# Mutating a minibinder against a MarR-family regulator

The starting design was a 65-residue helical minibinder. Its target was a MarR-family DNA-binding transcriptional regulator from Sharpea, possibly a single domain of it.

Target sequence: MKDERSECALYGNLRKLGHFLFIYTGNKTGQRRALIFLDEKKETSQRELQTKLDIQSSSLAEMLGKMENEGLVERRKDEDDARKVLIRLSEKGHQEAKRQKAQLDAIQLQLFATLTEEEKDELLHLLDKLNVYWDQLRHDPEFLNQLEGVKKK

Starting binder sequence: SLSPAERVAYQLFDEHEATPEEVRMIVAQVRKAGAKTNEEVIRAIADQHDLPLTDEIKQSLKAIN

Predicted complex (target, then binder):
Amino acid sequence: MKDERSECALYGNLRKLGHFLFIYTGNKTGQRRALIFLDEKKETSQRELQTKLDIQSSSLAEMLGKMENEGLVERRKDEDDARKVLIRLSEKGHQEAKRQKAQLDAIQLQLFATLTEEEKDELLHLLDKLNVYWDQLRHDPEFLNQLEGVKKK
Amino acid sequence: SLSPAERVAYQLFDEHEATPEEVRMIVAQVRKAGAKTNEEVIRAIADQHDLPLTDEIKQSLKAIN
Repeated sequence: MKDERSECALYGNLRKLGHFLFIYTGNKTGQRRALIFLDEKKETSQRELQTKLDIQSSSLAEMLGKMENEGLVERRKDEDDARKVLIRLSEKGHQEAKRQKAQLDAIQLQLFATLTEEEKDELLHLLDKLNVYWDQLRHDPEFLNQLEGVKKK
Repeated sequence: SLSPAERVAYQLFDEHEATPEEVRMIVAQVRKAGAKTNEEVIRAIADQHDLPLTDEIKQSLKAIN
């Protein structure tokens, strides 16, 4: 028996699934995404990588420093513009990217194994609509003001 | 109840509403993967979950060593 609005149930389920992903699969999404993106590209600018990962410049700098110390990435200045920093994976970085992608693919197959291809496509479409709209809400002053009221107890 | 390392790990997850059972599982997981000391456990968890090692966490970690 369902006693609550669909929005309430959706909210609760999204929170439960997000919690599951965070606890059981960790949260090194940025570094993993960087490795996979750079493995597909031969070389990219630091600015392009920041845009792709959608993270703050300080967070990217810390991540790249850590990855460089681990021997995963190499940085160089562009010959035509010394202020432009170019990033690529080392050979070790490419091997790690492939290893992490295979591991992530296997985990994702398992997580969604109960859904048909059609159900996955339908869910993805709906989540894309929410992502677009919630990105607008992220910058909406009236919505953000309402959130402050909810956080206040 | 939580072991000393588990209590610091629980503190590390403070804003994320991890349960004590989830924390025990994560600590056991990183120990099985090779983390031996309390510091190694906490650092592995923080790295794995992209969580900051704040001064408060470092103080808590020092207190249990």

Every structure and binding effect described here was computed, not measured.

The binder lay across a target helix and the loop after it. From the binder's first helix, F13 packed on target F22 and I23, and H16 on target F22. The loop residue E17 formed a salt bridge with target R15. In the second helix, E22 hydrogen-bonded to target H19, M25 rested on target Y24, and I26 on target I23. From the third, D47 paired with target K28 and K66, while Q48, H49 and the adjoining D50 met the target's helix end and loop. Below, residues belong to the binder unless identified as the target's.

## 1. H49->Y and D50->E

H49 had hydrogen-bonded to the backbone of target F22 and I23 and packed on target F22 and G26. D50 had leaned on target N27. Together, these mutations were predicted to strengthen binding greatly, and the mutant became the best design so far.

Y49 packed on target F22 and I23, keeping the hydrogen bond to the latter's backbone. E50 lay against target K28 and G30 and hydrogen-bonded to the backbone of target G30 and Q31. Q48 traded its backbone bond with target N27 for a bond to the backbone of target G26. The larger ring probably covered more hydrophobic surface, and glutamate's extra methylene probably brought backbone NH groups within reach, but neither mutation was tested alone.

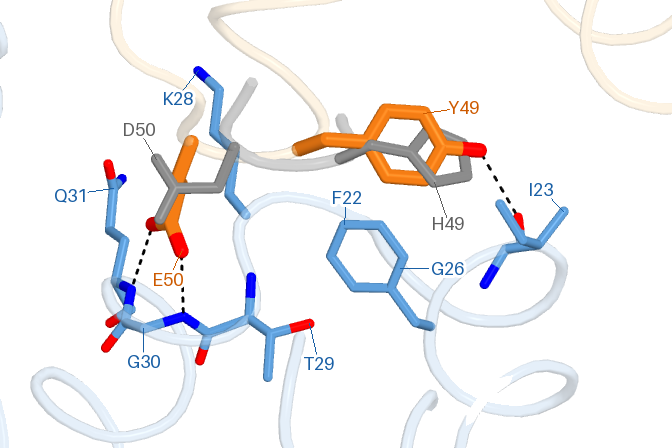
H49->Y and D50->E near target F22, I23, G26 and K28 to Q31, with old side chains gray, new ones orange and target residues blue. Here and below, any dashes link polar atoms that lie close in one sampled model; the text follows the consensus of the predictions, so the two can differ.

## 2. F13->Y, A18->V and Q48->N

F13 had packed on target F22 and I23, and the loop residue A18 had grazed target H19 and I23. Q48 had bonded to the backbone of target G26 and, through its own backbone, to target K28. Scored against the target, this mutant showed a large loss in predicted affinity.

No reliable pose emerged. Asparagine may have been too short to reach target G26, though the added hydroxyl or bulkier valine could also have interfered. The best design so far was unchanged.

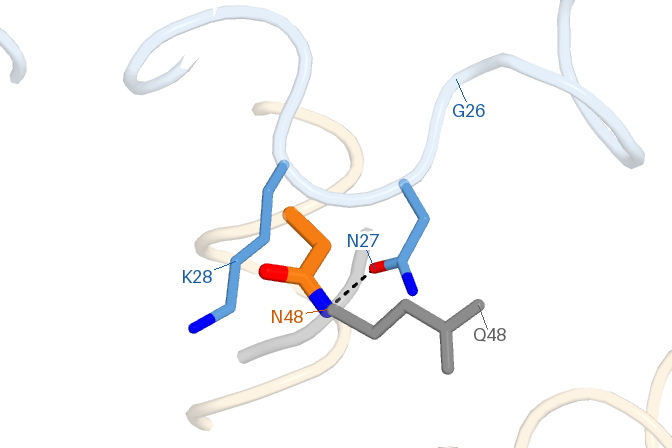
Q48->N beside target G26, N27 and K28.

## 3. E17->P and E22->K

E17 had paired with target R15. E22 had hydrogen-bonded to target H19 and packed on target H19, I23 and Y24. In the computational screen, the mutant was predicted to bind much more weakly, and it was dropped.

It could not be placed with confidence. Proline cannot form a salt bridge and constrains the loop, while lysine cannot accept a hydrogen bond from histidine, so both anchors plausibly suffered.

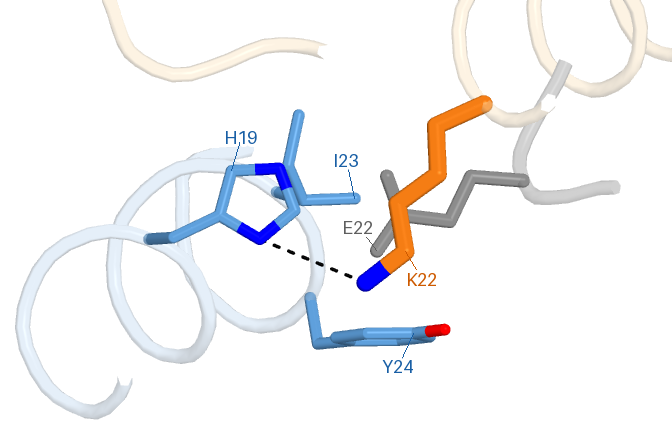
E22->K beside target H19, I23 and Y24.

## 4. E22->N and Q48->D

E22 had sat against target H19, I23 and Y24, and Q48 had bonded to the backbone of the target loop. The prediction flagged a large affinity loss, and neither mutation was kept.

The binding position was uncertain. Both replacements were shorter, and aspartate cannot donate a side-chain hydrogen bond to a backbone carbonyl, as glutamine probably did at target G26.

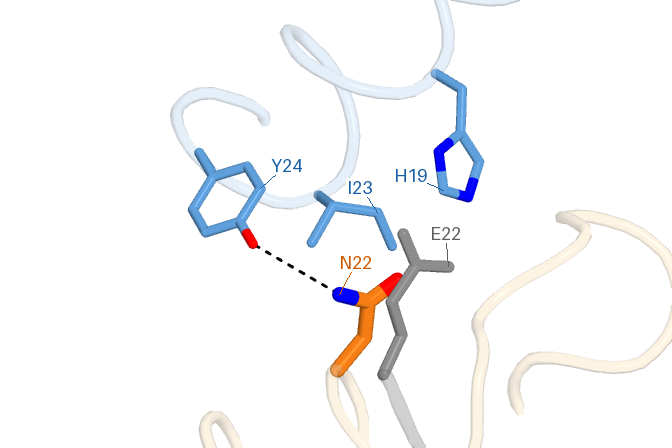
E22->N beside target H19, I23 and Y24.

## 5. E17->H, E22->D and Y49->W

The original residues had met target R15, H19 and the F22/I23 patch, respectively. In predicted binding, this mutant was severely impaired and was set aside.

Without a dependable pose, the cause was unresolved. Histidine gave up the negative charge facing target R15, aspartate kept its charge but lost reach, and tryptophan may have been too bulky.

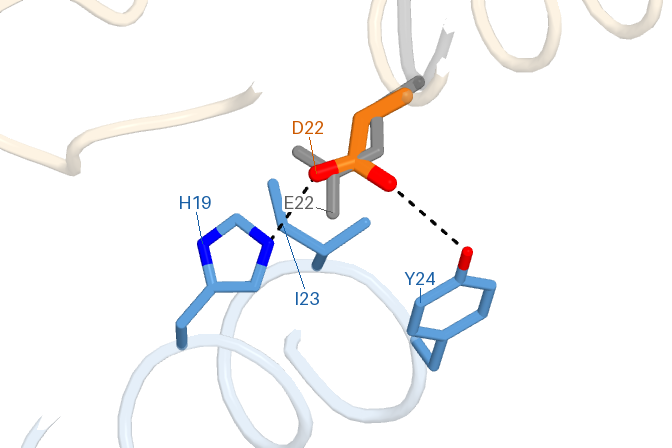
E22->D beside target H19, I23 and Y24.

## 6. H16->M and L51->S

H16 had packed on target F22, with a backbone hydrogen bond to target H19. L51, in the loop after the third helix, had only brushed target F22. The pair weakened modelled binding and was not carried forward.

Neither new residue held a steady target contact, and F13 came away from target I23. Replacing a flat ring with a flexible chain and removing leucine's bulk may have loosened the packing around target F22.

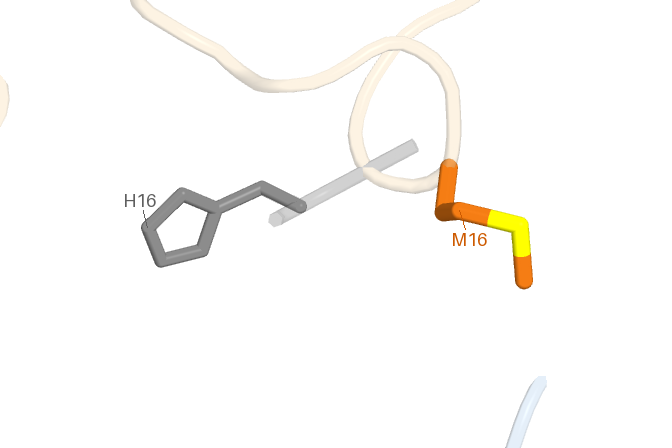
H16->M with the old binder laid onto the new pose, where no target residue is close enough to be drawn.

## 7. E22->S, Q48->D and E50->Q

E22 had bonded to target H19, Q48 to the backbone of target G26, and E50 to that of target G30 and Q31. Computed affinity fell steeply, so the best design so far stood.

No convincing complex was obtained. Serine probably lacked the reach for target H19, aspartate again removed a donor at 48, and neutral glutamine at 50 would attract backbone NH groups less than a carboxylate.

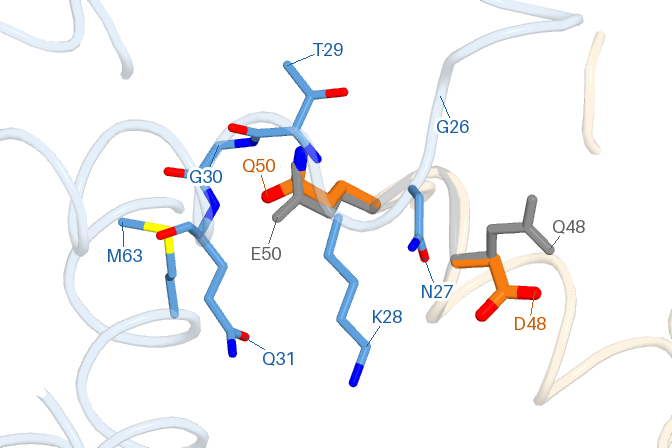
E50->Q and Q48->D laid onto the earlier design's pose, near target G26 to Q31 and M63.

## 8. E17->D and E22->K

These glutamates had engaged target R15 and H19, respectively. The screen predicted much weaker binding, and the mutant was discarded.

Its placement was unreliable. Unlike mutant 3, it retained an acid at 17, yet that did not rescue it. Suspicion therefore fell on the shared lysine, although aspartate may also have fallen short of target R15.

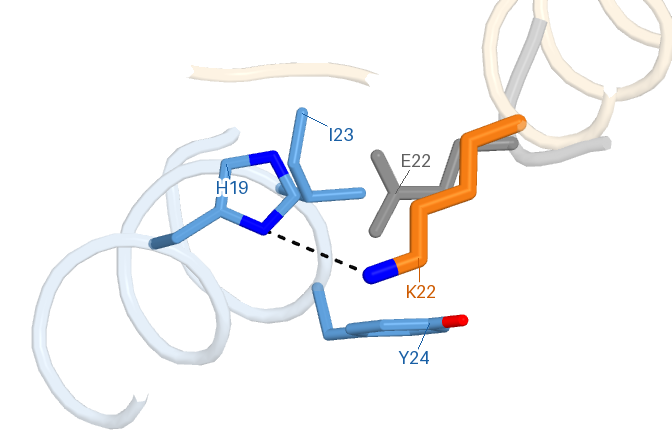
E22->K with target H19, I23 and Y24.

## 9. E17->Q, A18->Q and Y49->F

E17 had formed the salt bridge to target R15, and A18 had lain lightly against target H19 and I23. Y49 had packed on target F22 and I23 and bonded to the latter's backbone. A large predicted affinity loss was flagged, and the mutant was passed over.

It had no well-defined pose. Possible causes were the neutralized charge at 17, crowding at 18 and the missing hydroxyl at 49.

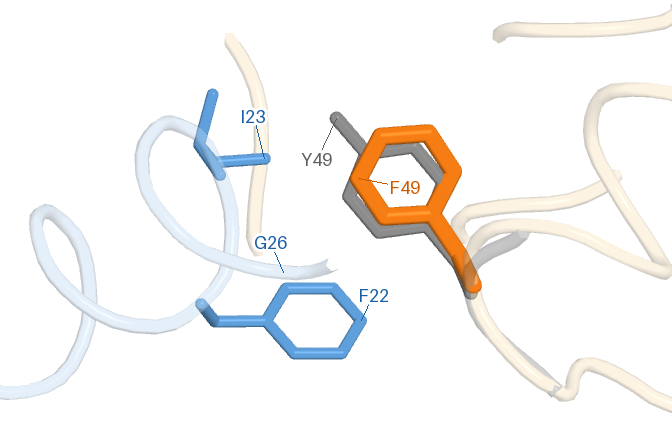
Y49->F laid onto the earlier design's pose, beside target F22, I23 and G26.

## 10. H16->M and Q48->F

H16 had rested on target F22, and Q48 had bonded to the backbone of target G26 and K28. Modelled binding was badly impaired, and both mutations were rejected.

No trustworthy pose was found. Mutant 6 had carried H16->M with a smaller loss, suggesting that phenylalanine added to the damage by offering no side-chain donor to the target backbone.

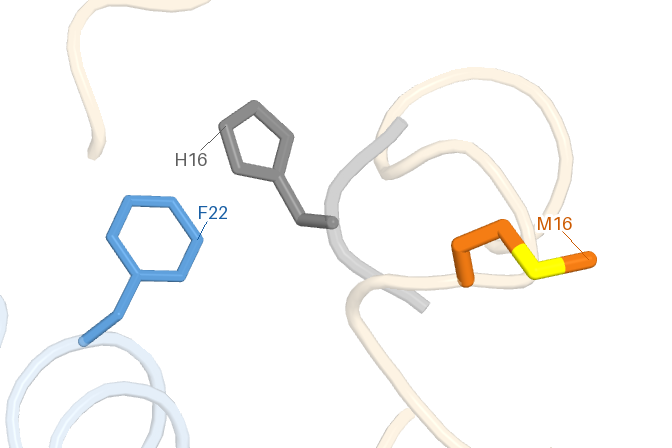
H16->M laid onto the earlier design's pose, beside target F22.

## 11. F13->L and E50->D

F13 had covered target F22 and I23. E50 had packed on target K28 and G30 and bonded to the backbone of target G30 and Q31. These mutations were predicted to weaken binding and were not retained.

L13 only skimmed target F22, and D50 only skimmed target N27 and K66. The salt bridge from E17 disappeared, and Q48 lost its bonds to target G26 and K28. Instead, Q48 and Y49 made backbone bonds to target N27, and Y49 packed on target G26. This partly resembled the starting arrangement, suggesting that aspartate was too short to hold the target loop as glutamate had.

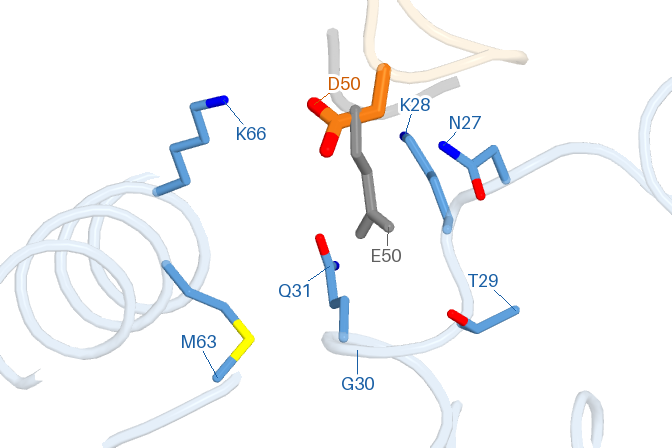
E50->D near target N27 to Q31, M63 and K66.

## 12. E22->R and Y49->L

E22 had bonded to target H19, and Y49 had covered target F22 and I23. Against the target, the mutant showed a large drop in computed affinity and went no further.

Its binding mode was undetermined. Arginine reversed the charge at 22, as lysine had, and leucine lacked both tyrosine's ring and its hydroxyl. Either could have been responsible.

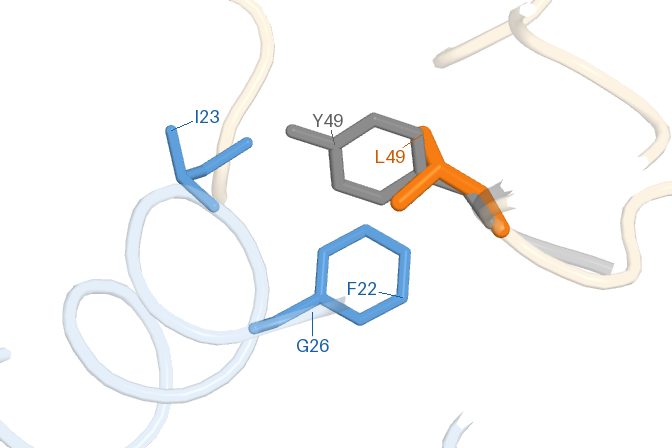
Y49->L laid onto the earlier design's pose, beside target F22, I23 and G26.

## 13. H16->Q, E22->Y and D47->Y

H16 had packed on target F22, E22 had bonded to target H19, and D47 had formed salt bridges with target K28 and K66. Binding was predicted to weaken sharply, leaving the best design so far in place.

The mutant could not be positioned reliably. Exchanging acids for bulky neutral rings probably cost charge complementarity, although the separate effects were unknown.

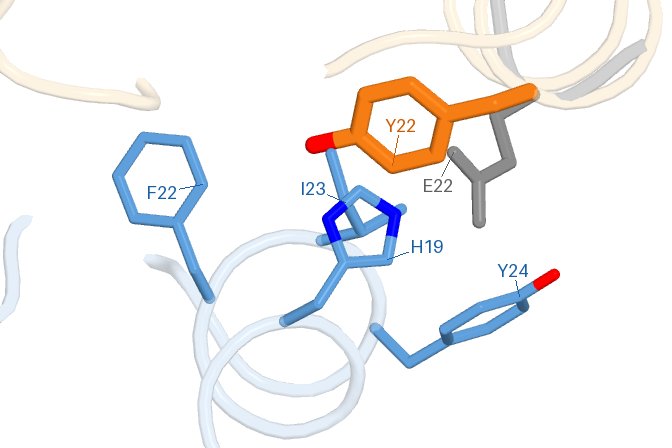
E22->Y laid onto the earlier design's pose, near target H19, F22, I23 and Y24.

## 14. H16->M, E17->G and E50->N

H16 had touched target F22, E17 target R15, and E50 the backbone of target G30 and Q31. The calculation flagged a large affinity loss, and the mutant was not kept.

M16 still packed on target F22, but G17 made only glancing contact with target H19, and N50 with target N27 and K66. F13 left target I23, Q48 shifted its bonding from target G26 to N27, and D47 ended up near the like-charged target E70. Losing acidic anchors at both ends of the interface probably let the binder slip.

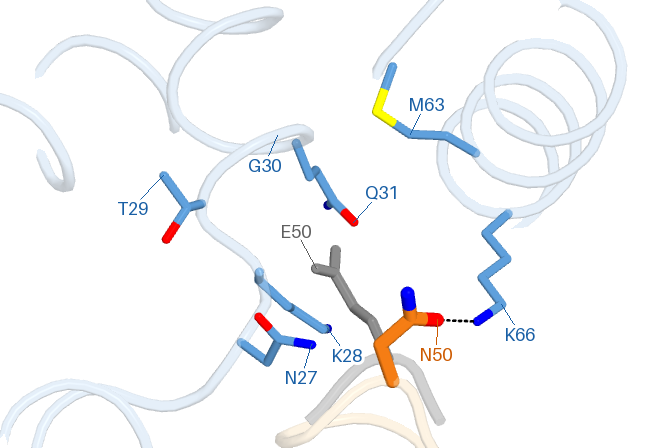
E50->N near target N27 to Q31, M63 and K66.

## 15. M25->I and Y49->F

M25 had packed on target Y24, and Y49 had combined packing with a hydrogen bond to the backbone of target I23. Predicted binding was impaired, so neither mutation was adopted.

F49 preserved the packing on target F22 and I23 but lost the hydrogen bond. I25 had no lasting target contact, and I26 left target I23. A new hydrogen bond from E22 to target Y24 apparently did not compensate. Tyrosine's hydroxyl and methionine's reach may both have mattered.

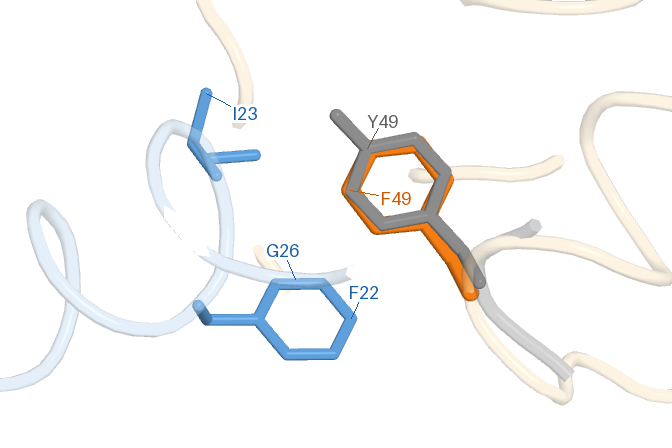
Y49->F beside target F22, I23 and G26.

## 16. E17->Y, E50->F and L51->T

E17 had paired with target R15, E50 had bonded to the backbone of target G30 and Q31, and L51 had grazed target F22. The mutations greatly weakened modelled binding and were abandoned.

No credible pose resulted. Aromatic rings could not reproduce either carboxylate's interactions, which offered a likelier explanation than the change at the peripheral position 51.

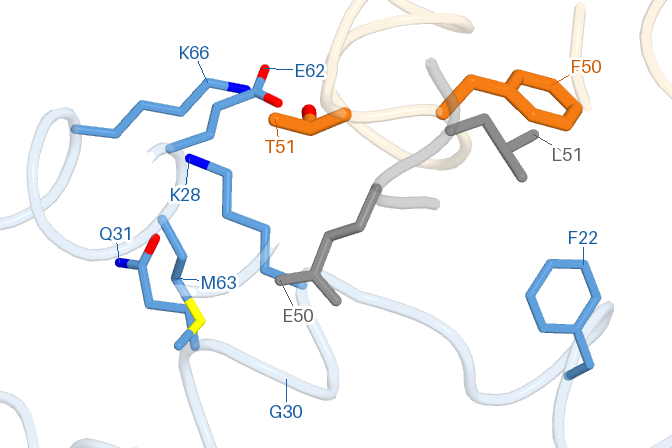
E50->F and L51->T laid onto the earlier design's pose, near target F22, K28, G30, Q31, E62, M63 and K66.

## 17. I26->M and E50->R

I26 had packed on target I23, and E50 had lain along target K28, G30 and Q31. The mutant scored a large loss in predicted affinity and was left behind.

Its pose was uncertain. Arginine would bring positive charge toward backbone NH groups and target K28, a probable mismatch, though an effect of the methionine could not be excluded.

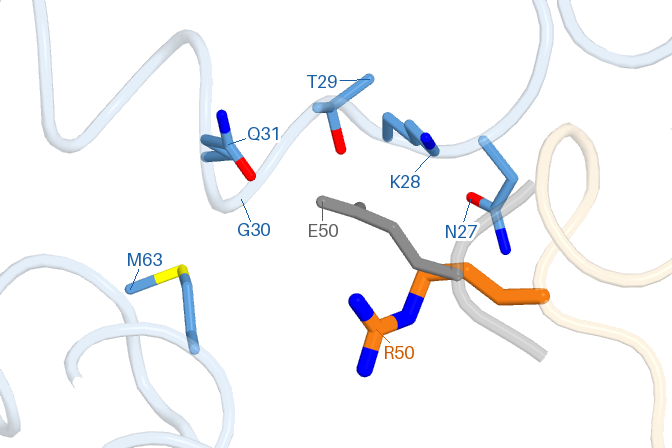
E50->R near target N27 to Q31 and M63.

## 18. F13->L, Q48->R and Q59->K

F13 had packed on target F22 and I23, and Q48 had bonded to the backbone of target G26 and K28. Q59, in the fourth helix, had no steady target contact. The screen predicted stronger binding, and this mutant became the best design so far.

R48 kept glutamine's bonds and added one to the backbone of target I23. Neither L13 nor K59 held a target contact, and I26 lost its packing on target I23. Arginine's long, donor-rich side chain probably suited the exposed carbonyls at the end of the target helix, although it was not tested alone. The leucine at 13 was evidently tolerable here, which made E50->D the likelier culprit in mutant 11.

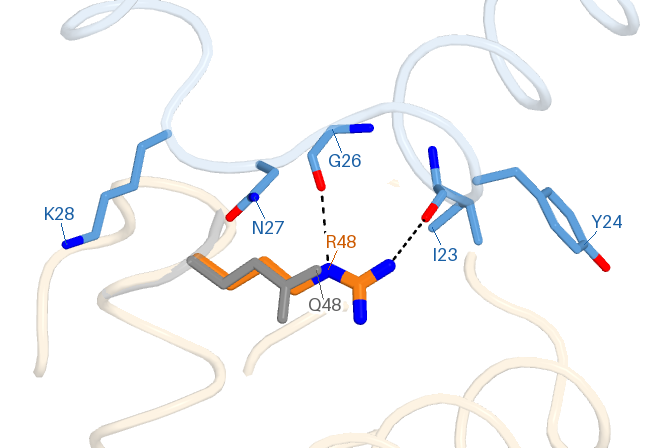
Q48->R near target I23, Y24, G26, N27 and K28.

## What this target wants from a binder

The best design overall was mutant 18, carrying F13->L, Q48->R, H49->Y, D50->E and Q59->K. It was predicted to bind far better than the start, with a confidently modelled interface.

Final binder sequence: SLSPAERVAYQLLDEHEATPEEVRMIVAQVRKAGAKTNEEVIRAIADRYELPLTDEIKKSLKAIN

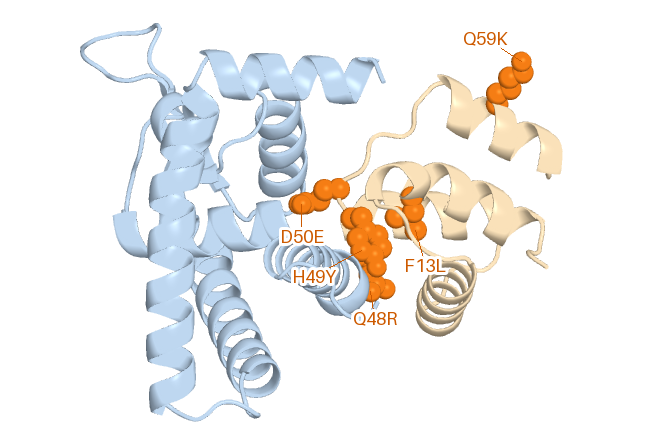
The whole final complex, with the target pale blue, the binder pale orange and side chains that differ from the start as orange spheres.

The predictions favored a binder that gripped the target's backbone with positions 48 to 50. This called for a long hydrogen-bond donor at 48, preferably arginine, facing target I23 and G26. Tyrosine at 49 supplied both packing on target F22 and I23 and a backbone hydrogen bond, and glutamate at 50 reached target G30 and Q31.

They also favored glutamate at 17 for target R15, glutamate at 22 for target H19, and aspartate at 47 for target K28 and K66. H16 and M25 completed the packing on target F22 and Y24, whereas an aromatic ring at 13 was dispensable.

The changes to avoid were shortening, neutralizing or reversing the glutamates, placing a short, acidic or nonpolar side chain at 48, and replacing tyrosine at 49. Because every mutant combined several mutations, these preferences remain inferences from the predicted pattern.